Design review of an antibody Fv against an XRE family transcriptional regulator

The target was an XRE family transcriptional regulator from Hyphomicrobiales, possibly a single domain of it: MTPEQCRAARGWLDWSQDNLASAAHVSLSTVRDFEKSRHVPIANNLAAMEAALEMQGIVFVDDGGTYGITYAKPEKEQGALDGIN

The starting Fv, numbered sequentially along each chain: VH: EVQLVESGGGVVQPGRSLRLSCAASGFTFSSYQMHWVRQAPGKGLEWVAVILLNGRYKYYADSVKGRFTISRDNSKSTLYLQMNNLRAEDTAVYYCARIHLFYSPSSGGILTKGSYWGQGTLVTVSS VL: QSVLTQPPSVSAAPGQKVTISCSGSSSIVNIDTVSWYQQLPGTAPKLLIYDSSKRASGIPDRFSGSKSGTSATLGITGLQTGDEADYYCGTPTINPIYLVFGGGTKLTVL

Here is the predicted structure of the unmutated complex.
């Protein structure tokens, strides 16, 4: 995951940097400094940020110099109470 | 209808290997996290592993880390568990499960949104 | 060995109420949310409660959940003989991703 992909993924989800930090259990400064290309997080924190975005349906694309994101929208569960899809 | 059908269970000796499969149908398999959960006879549920959407991210319980490998083939809608160096304590019914973990900004926490389970496959590790 | 503690068994008569507790050990300080699962004899588990208090699809309102600190409670009112099952609490984590189940509680309806 690149800083550009991270900003794009948050933009798709309509997430603040604080939302991502909370979802990944990392500090806000970790997210902010990564997205500003100031600091690459330690491997566990970067993986946690990536996993938090993938849990929401984001898939990171790195295909021979083509970089981006896709969104795998989960199917709506029938009869779900307070269903967050 | 969501369906998950496990296969590949059996009786094996300690130190041997076994590969479990789970055939998924009734949903877009590539859009969901997939889990293995096991239950030793007469015991409770133990989470084993998760694999995320494209198979790049995988996480394991400490009890199986380094011995088990979770994988998926999205083109075949199939989940796998490769179990190496099996031990007697690995004896259990192994469930394939679609357990959707996600973050809710409104709740401020990680939630479980729905769960679907197969009927399980029995793995017995004994001499 | 479960880091979420549940009573091994509970019992009550048909029509009565029962509660099942789930407590984090001192090694699990941050339980974000709790889910509850029902396992009927010889079947796979089924989700009852998620986000500590929300019922899954198709679950009757006799099932309820609550959370306070590191403890959670499943409540079942109007007990029926069909409620006789094993009940598990579960909690997800991230960094790393991990799912923890309680040891389970056997409900007997006398």
């Amino acid at each position: 995951m690149t800083p550009e992909q991270c900003r794009a993924a948050r933009g798709w989800l309509d997430w603040s940097q604080d939302n991502l930090a909370s979802a990944a259990h990392v500090s806000l400064s970790t997210v902010r400094d990564f997205e500003k290309s100031r600091h690459v997080p330690i491997a566990n924190n970067l993986a946690a940020m990536e996993a938090a975005l993938e849990m929401q349906g984001i898939v990171f694309v790195d295909d021979g110099g083509t970089y981006g994101i896709t969104y795998a929208k989960p199917e709506k569960e029938q009869g779900a109470l307070d269903g967050i899809n | 209808e969501v369906q998950l059908v496990e296969s590949g269970g059996g009786v094996v000796q300690p130190g041997r290997s076994l590969r479990l499969s789970c055939a998924a149908s009734g949903f877009t398999f590539s859009s969901y996290q997939m889990h293995w959960v096991r239950q030793a006879p007469g015991k409770g549920l133990e989470w084993v592993a998760v694999i995320l959407l494209n198979g790049r991210y995988k996480y394991y319980a400490d009890s199986v880390k380094g011995r088990f490998t979770i994988s998926r083939d999205n083109s075949k809608s199939t989940l796998y568990l490769q179990m190496n160096n099996l031990r007697a304590e690995d004896t259990a019914v192994y469930y394939c499960a679609r357990i959707h973990l996600f973050y809710s900004p409104s709740s401020g926490g990680i939630l479980t949104k729905g769960s679907y389970w197969g009927q399980g496959t029995l793995v017995t590790v004994s001499s | 060995q479960s880091v979420l503690t549940q009573p091994p068994s509970v019992s009550a008569a048909p029509g009565q109420k029962v509660t099942i507790s789930c407590s984090g050990s001192s090694s699990i300080v941050n339980i974000d949310t709790v889910s509850w699962y029902q396992q009927l004899p010889g079947t796979a588990p089924k989700l009852l409660i998620y986000d500590s208090s929300k019922r899954a699809s198709g679950i009757p309102d006799r099932f309820s959940g609550s959370k306070s600190g590191t403890s959670a409670t499943l409540g079942i009112t109007g007990l029926q003989t069909g409620d006789e099952a094993d009940y598990y609490c579960g909690t997800p984590t991230i960094n790393p991703i991990y799912l923890v189940f309680g040891g389970g509680t056997k409900l007997t309806v006398l």

All structures and outcomes here were computed rather than measured.

VH L101F and P105M, in CDR-H3, with VL S57T, in CDR-L2, left the predicted hold on the target about as it was. VH F101 packed against target M55, which leucine had only grazed, and VH M105 traded target W15 for N19. VL T57 lost the serine's hydrogen bond to the target Q78 backbone. Gains and losses may have cancelled, and the starting design remained the parent.

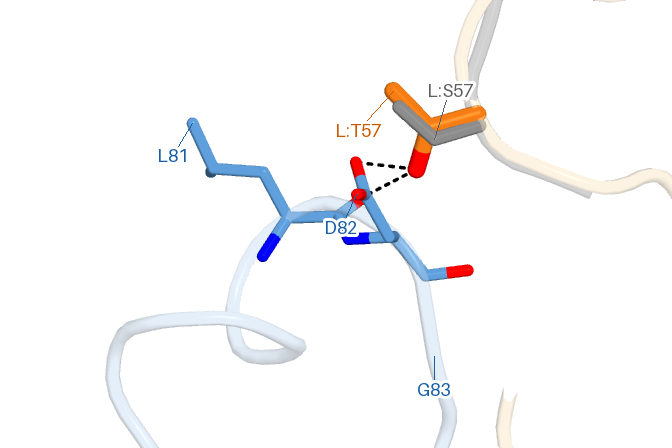
VL S57T near target L81, D82 and G83, with the old binder laid onto the new pose, the old side chain gray, the new one orange and target residues blue. Each close-up shows one of several predicted models, with close polar atoms joined by dashes; the text goes by what most predictions agree on, which may be fewer bonds.

VH S31Y, in CDR-H1, and T112V, in CDR-H3, likely made a better binder than the parent. The small serine had hardly reached target A72 and K73, whereas the tyrosine ring rested on A72. VH position 112 had no steady contact either way, so the added packing was the more visible explanation, though neither edit was tested alone. This variant became the parent.

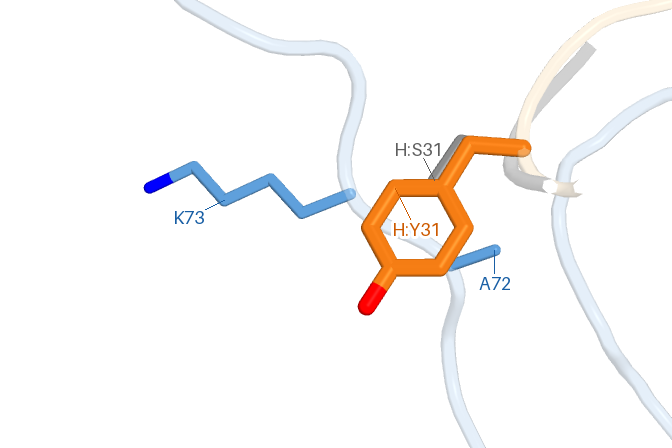
VH S31Y beside target A72 and K73.

Compared with the parent, the variant carrying VH P105S, I110P and K113Y, all in CDR-H3, showed a predicted loss of affinity. Serine only brushed target W15 and N19, where proline had packed, and VH P110 gave up the isoleucine's contact with target M55. VH Y113 lay against target L81 instead of I84. Reduced nonpolar contact was a plausible cost, and the edits were dropped.

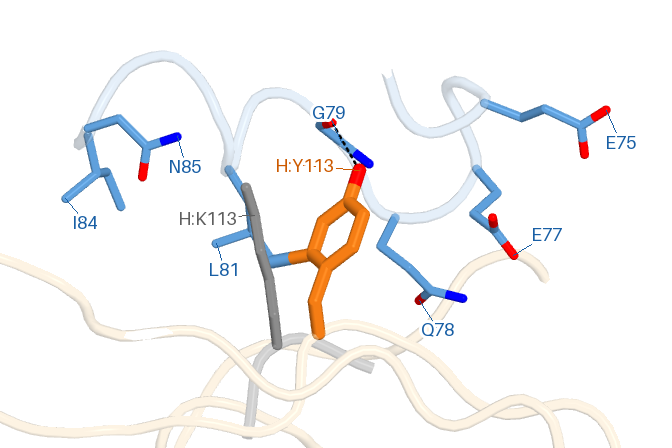
VH K113Y among target residues including E77, L81 and I84.

For VH N54S, in CDR-H2, with H100E and Y103F, in CDR-H3, predicted binding was higher. The pose shifted, and VH S54 hydrogen bonded to the backbone and side chain of target E54, which asparagine had scarcely touched. VH F103 kept the tyrosine's contacts with target W15, S22, A23 and the Q56 backbone and added N19, suggesting that the hydroxyl was dispensable. VH E100 lost the histidine's packing on target P74, so the edits need not all have helped. They were carried forward together.

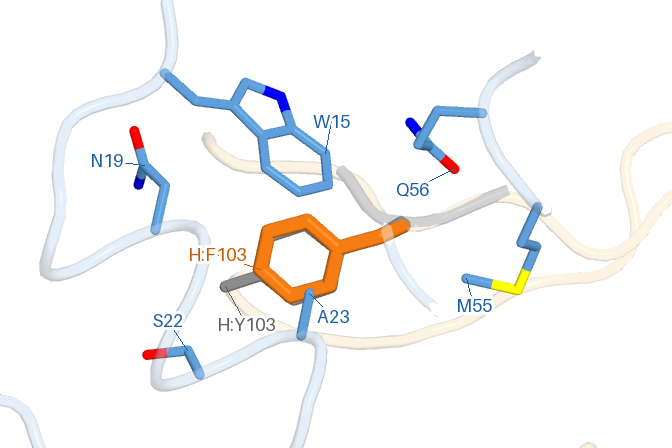
VH Y103F with target W15, N19, S22, A23 and Q56.

VH Y32W, in CDR-H1, with L101V and F103L, in CDR-H3, made the modelled hold far looser. The pose moved, and tryptophan packed on target E75 and K76 without the tyrosine's hydrogen bonds to E75. VH V101 still met target M55, but VH L103 lost the W15 patch, perhaps lacking the reach and flat face of a ring. The parent was kept.

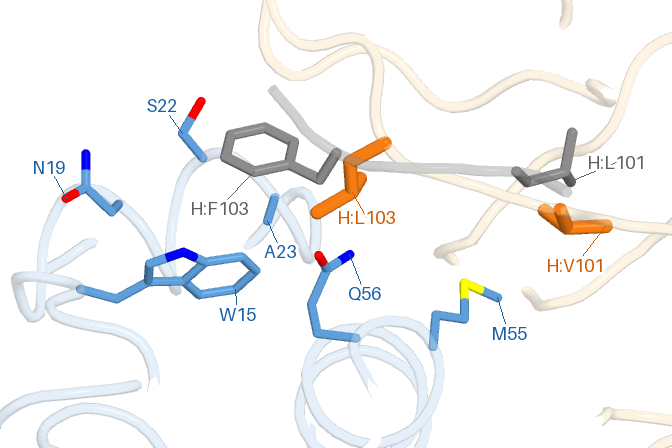
VH F103L and L101V near target W15, S22, A23 and M55.

VH P105H and I110V, in CDR-H3, with VL I94M, in CDR-L3, gave a binder likely on par with the parent. Histidine kept the contact with target W15 and added N19. The shorter VH V110 drew back from target M55, while VL M94 left target H25 for A52 and M55, possibly compensating. None of the edits was retained.

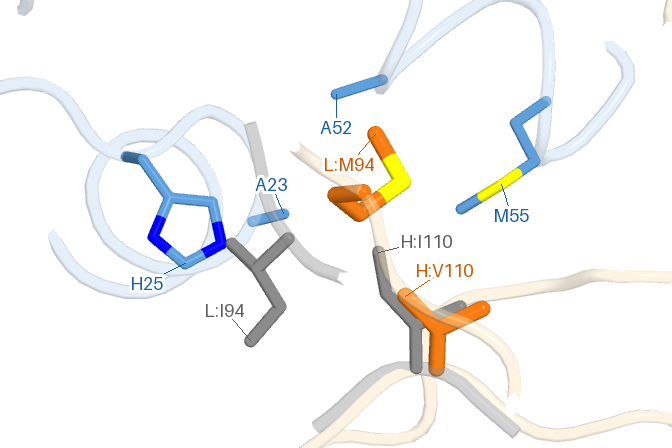
VL I94M and VH I110V around target H25, A52 and M55.

Against the parent, VH T28S, in CDR-H1, with G55F and Y57L, in CDR-H2, brought a drop in computed affinity. VH S28 preserved the hydrogen bonds to target E75, and VH F55 found no steady partner. VH L57 still packed along the target helix at E50, A51 and E54 but could not hydrogen bond to E50 as tyrosine had. The pose also shifted, costing VH Y31 and Y32 some contact with target E75, so the cause was unclear. The parent stood.

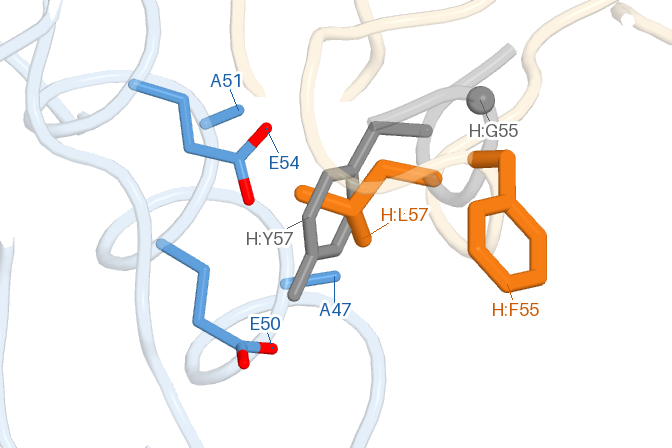
VH Y57L and G55F by target A47, E50, A51 and E54.

With VH S54Y in CDR-H2, VH L101M in CDR-H3 and VL I97F in CDR-L3, expected binding was much lower. VH Y54 reached target V59 but lost the serine's bond to the E54 side chain, and VH M101 loosened from target M55. VL F97 spread over target A48, A51, A52 and M55, far more surface than isoleucine had covered. That added packing evidently did not offset the losses, which extended to target E75, and the variant was set aside.

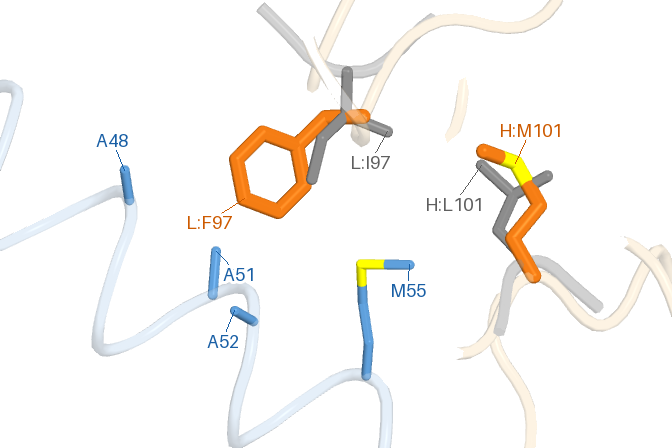
VL I97F and VH L101M with target A48, A51, A52 and M55.

VH T28I, in CDR-H1, and F103R, in CDR-H3, greatly loosened the predicted hold. Isoleucine has no hydroxyl, and the threonine's hydrogen bonds to target E75 disappeared. Arginine still reached target W15, A23 and the Q56 backbone, but lost N19 and S22 and put a charge on a largely nonpolar patch. Either change could have been costly, and neither was kept.

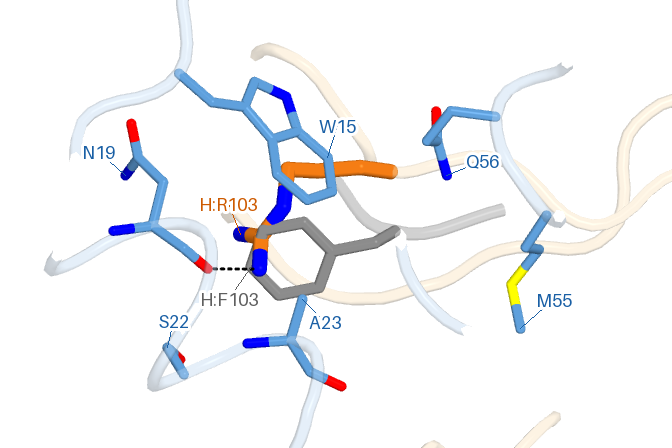
VH F103R near target W15, S22, A23 and Q56.

VH L53S, in CDR-H2, with L101F, in CDR-H3, likely made a much poorer binder. Serine hydrogen bonded to target E54 but gave up the leucine's packing on E54, G57 and V59. The pose changed, and VH T28 and Y31 let go of target E75. VH F101 still packed on target M55 and had appeared in an earlier neutral variant, making L53S the stronger suspect. The parent was unchanged.

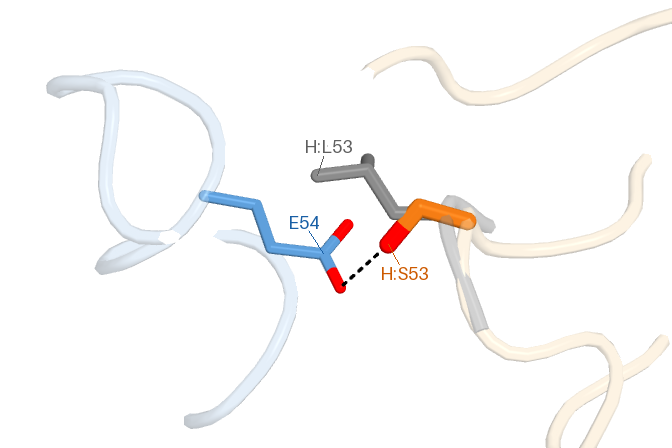
VH L53S beside target E54, with the old binder laid onto the new pose.

Relative to the parent, the variant with VH L111I in CDR-H3, VL A56K in CDR-L2 and VL Y98T in CDR-L3 showed a predicted gain in affinity. None of the old residues had a steady target contact, and afterwards only the lysine did, forming a salt bridge with target E77. A long, positive side chain plausibly suited this acidic loop, although indirect effects of the other edits could not be excluded. This variant became the parent.

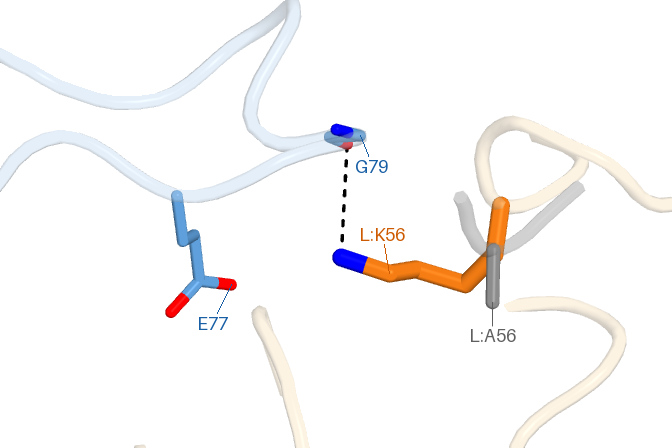
VL A56K with target E77 and G79.

For VH L52N, in CDR-H2, and VL S57Y, in CDR-L2, computed binding was far lower. Asparagine replaced the leucine's packing on target A51 and E54 with a hydrogen bond to E54, probably a poor trade on that helix face. VL Y57 lay on target G79 and A80, where serine had made only glancing contact. The pose shifted and CDR-H1 lost much of its contact with target E75. Both edits were discarded.

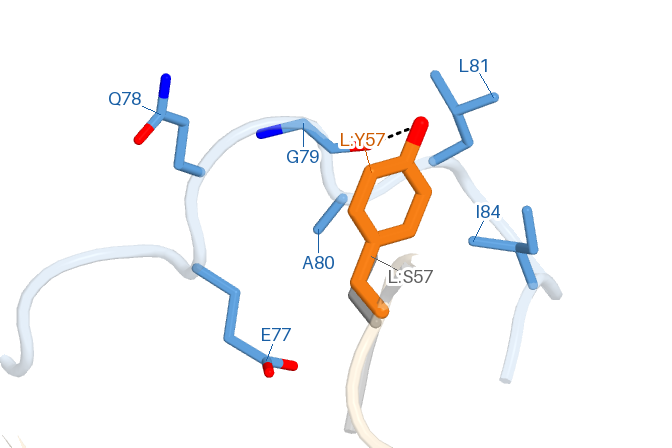
VL S57Y near target G79, A80 and L81, with the old binder laid onto the new pose.

VH Y57K in CDR-H2, VH F103M in CDR-H3 and VL S57Y in CDR-L2 left the predicted hold far looser. The complex could not be modelled reliably, so no new contacts could explain the result. The VH edits removed the rings that had rested on the target's E50 helix and W15 patch, while the VL edit had already featured in a poor variant. The parent was retained.

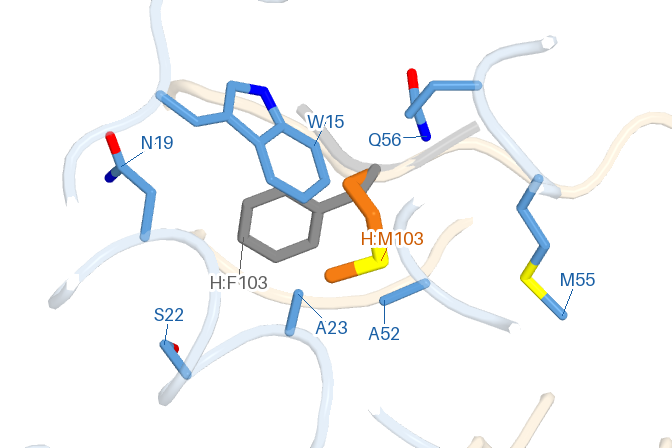
VH F103M with target W15, S22, A23 and Q56.

VH L53I and Y57F, in CDR-H2, with F102Y, in CDR-H3, gave a binder likely comparable to the parent. Isoleucine reproduced the leucine's contacts with target E54, G57 and V59. VH F57 kept its packing but lost the hydrogen bond to target E50, which instead paired with VH R56. VH Y102 kept target Q56 and lost I84. These conservative edits seemed tolerated but were not adopted.

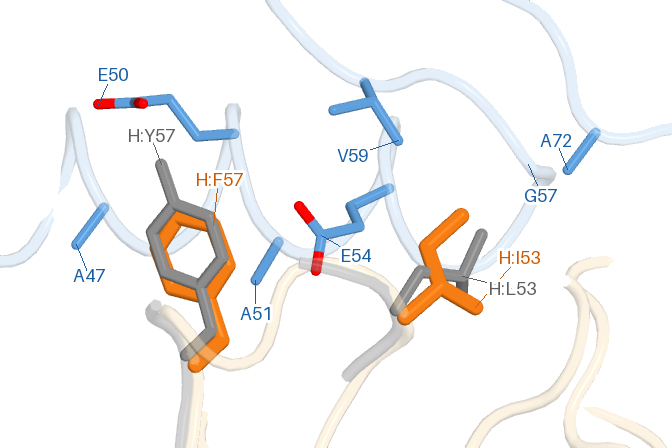
VH L53I and Y57F along target E50, A51, E54, G57 and V59.

In comparison to the parent, the variant carrying VH F27A, in CDR-H1, with K113R and Y116L, in CDR-H3, lost predicted affinity. VH positions 27 and 113 touched the target only lightly before and after. VH L116 lost the tyrosine's hydrogen bond and packing with target E77, the clearest direct cost, though removing the ring at VH 27 may also have unsettled CDR-H1. The edits were dropped.

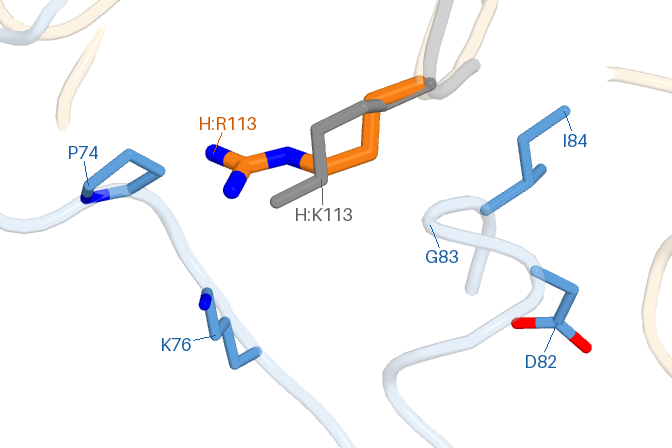
VH K113R near target P74, D82, G83 and I84.

The best design overall combined VH S31Y, N54S, H100E, Y103F, L111I and T112V with VL A56K and Y98T. Its modelled interface was confident, and it was predicted to bind far better than the start.

Its sequence was: VH: EVQLVESGGGVVQPGRSLRLSCAASGFTFSYYQMHWVRQAPGKGLEWVAVILLSGRYKYYADSVKGRFTISRDNSKSTLYLQMNNLRAEDTAVYYCARIELFFSPSSGGIIVKGSYWGQGTLVTVSS VL: QSVLTQPPSVSAAPGQKVTISCSGSSSIVNIDTVSWYQQLPGTAPKLLIYDSSKRKSGIPDRFSGSKSGTSATLGITGLQTGDEADYYCGTPTINPITLVFGGGTKLTVL

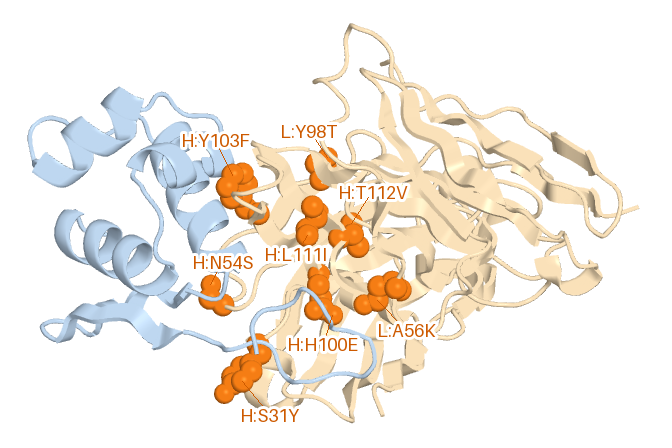
The final complex, with the target pale blue, the binder pale orange and side chains that differ from the start as orange spheres.

The predictions favored nonpolar packing on the target's helices and polar partners for its glutamates, although every variant combined edits and individual roles remained inferences. Target A51, E54, G57 and V59 suited aliphatic residues at VH 52 and 53, flanked by a small hydrogen-bonding serine at VH 54 and a ring at VH 57. The patch around target W15 suited tyrosine or phenylalanine at VH 103, and target M55 suited nonpolar residues at VH 101 and 110. On the target's acidic loop, the predictions favored hydroxyls at VH 28 and 32 for E75, tyrosine at VH 31 over A72, and VH Y116 and VL K56 for E77. VH E100 sat close to the like charge of target E77 and was never shown to help by itself.

The changes to avoid, on these predictions, were polar residues at VH 52 or 53, loss of the ring at VH 57 or 103, and anything that weakened contact with target E75. Added bulk at VH 54, VL 57 or VL 97 made new contacts but appeared only in variants predicted to bind much less well.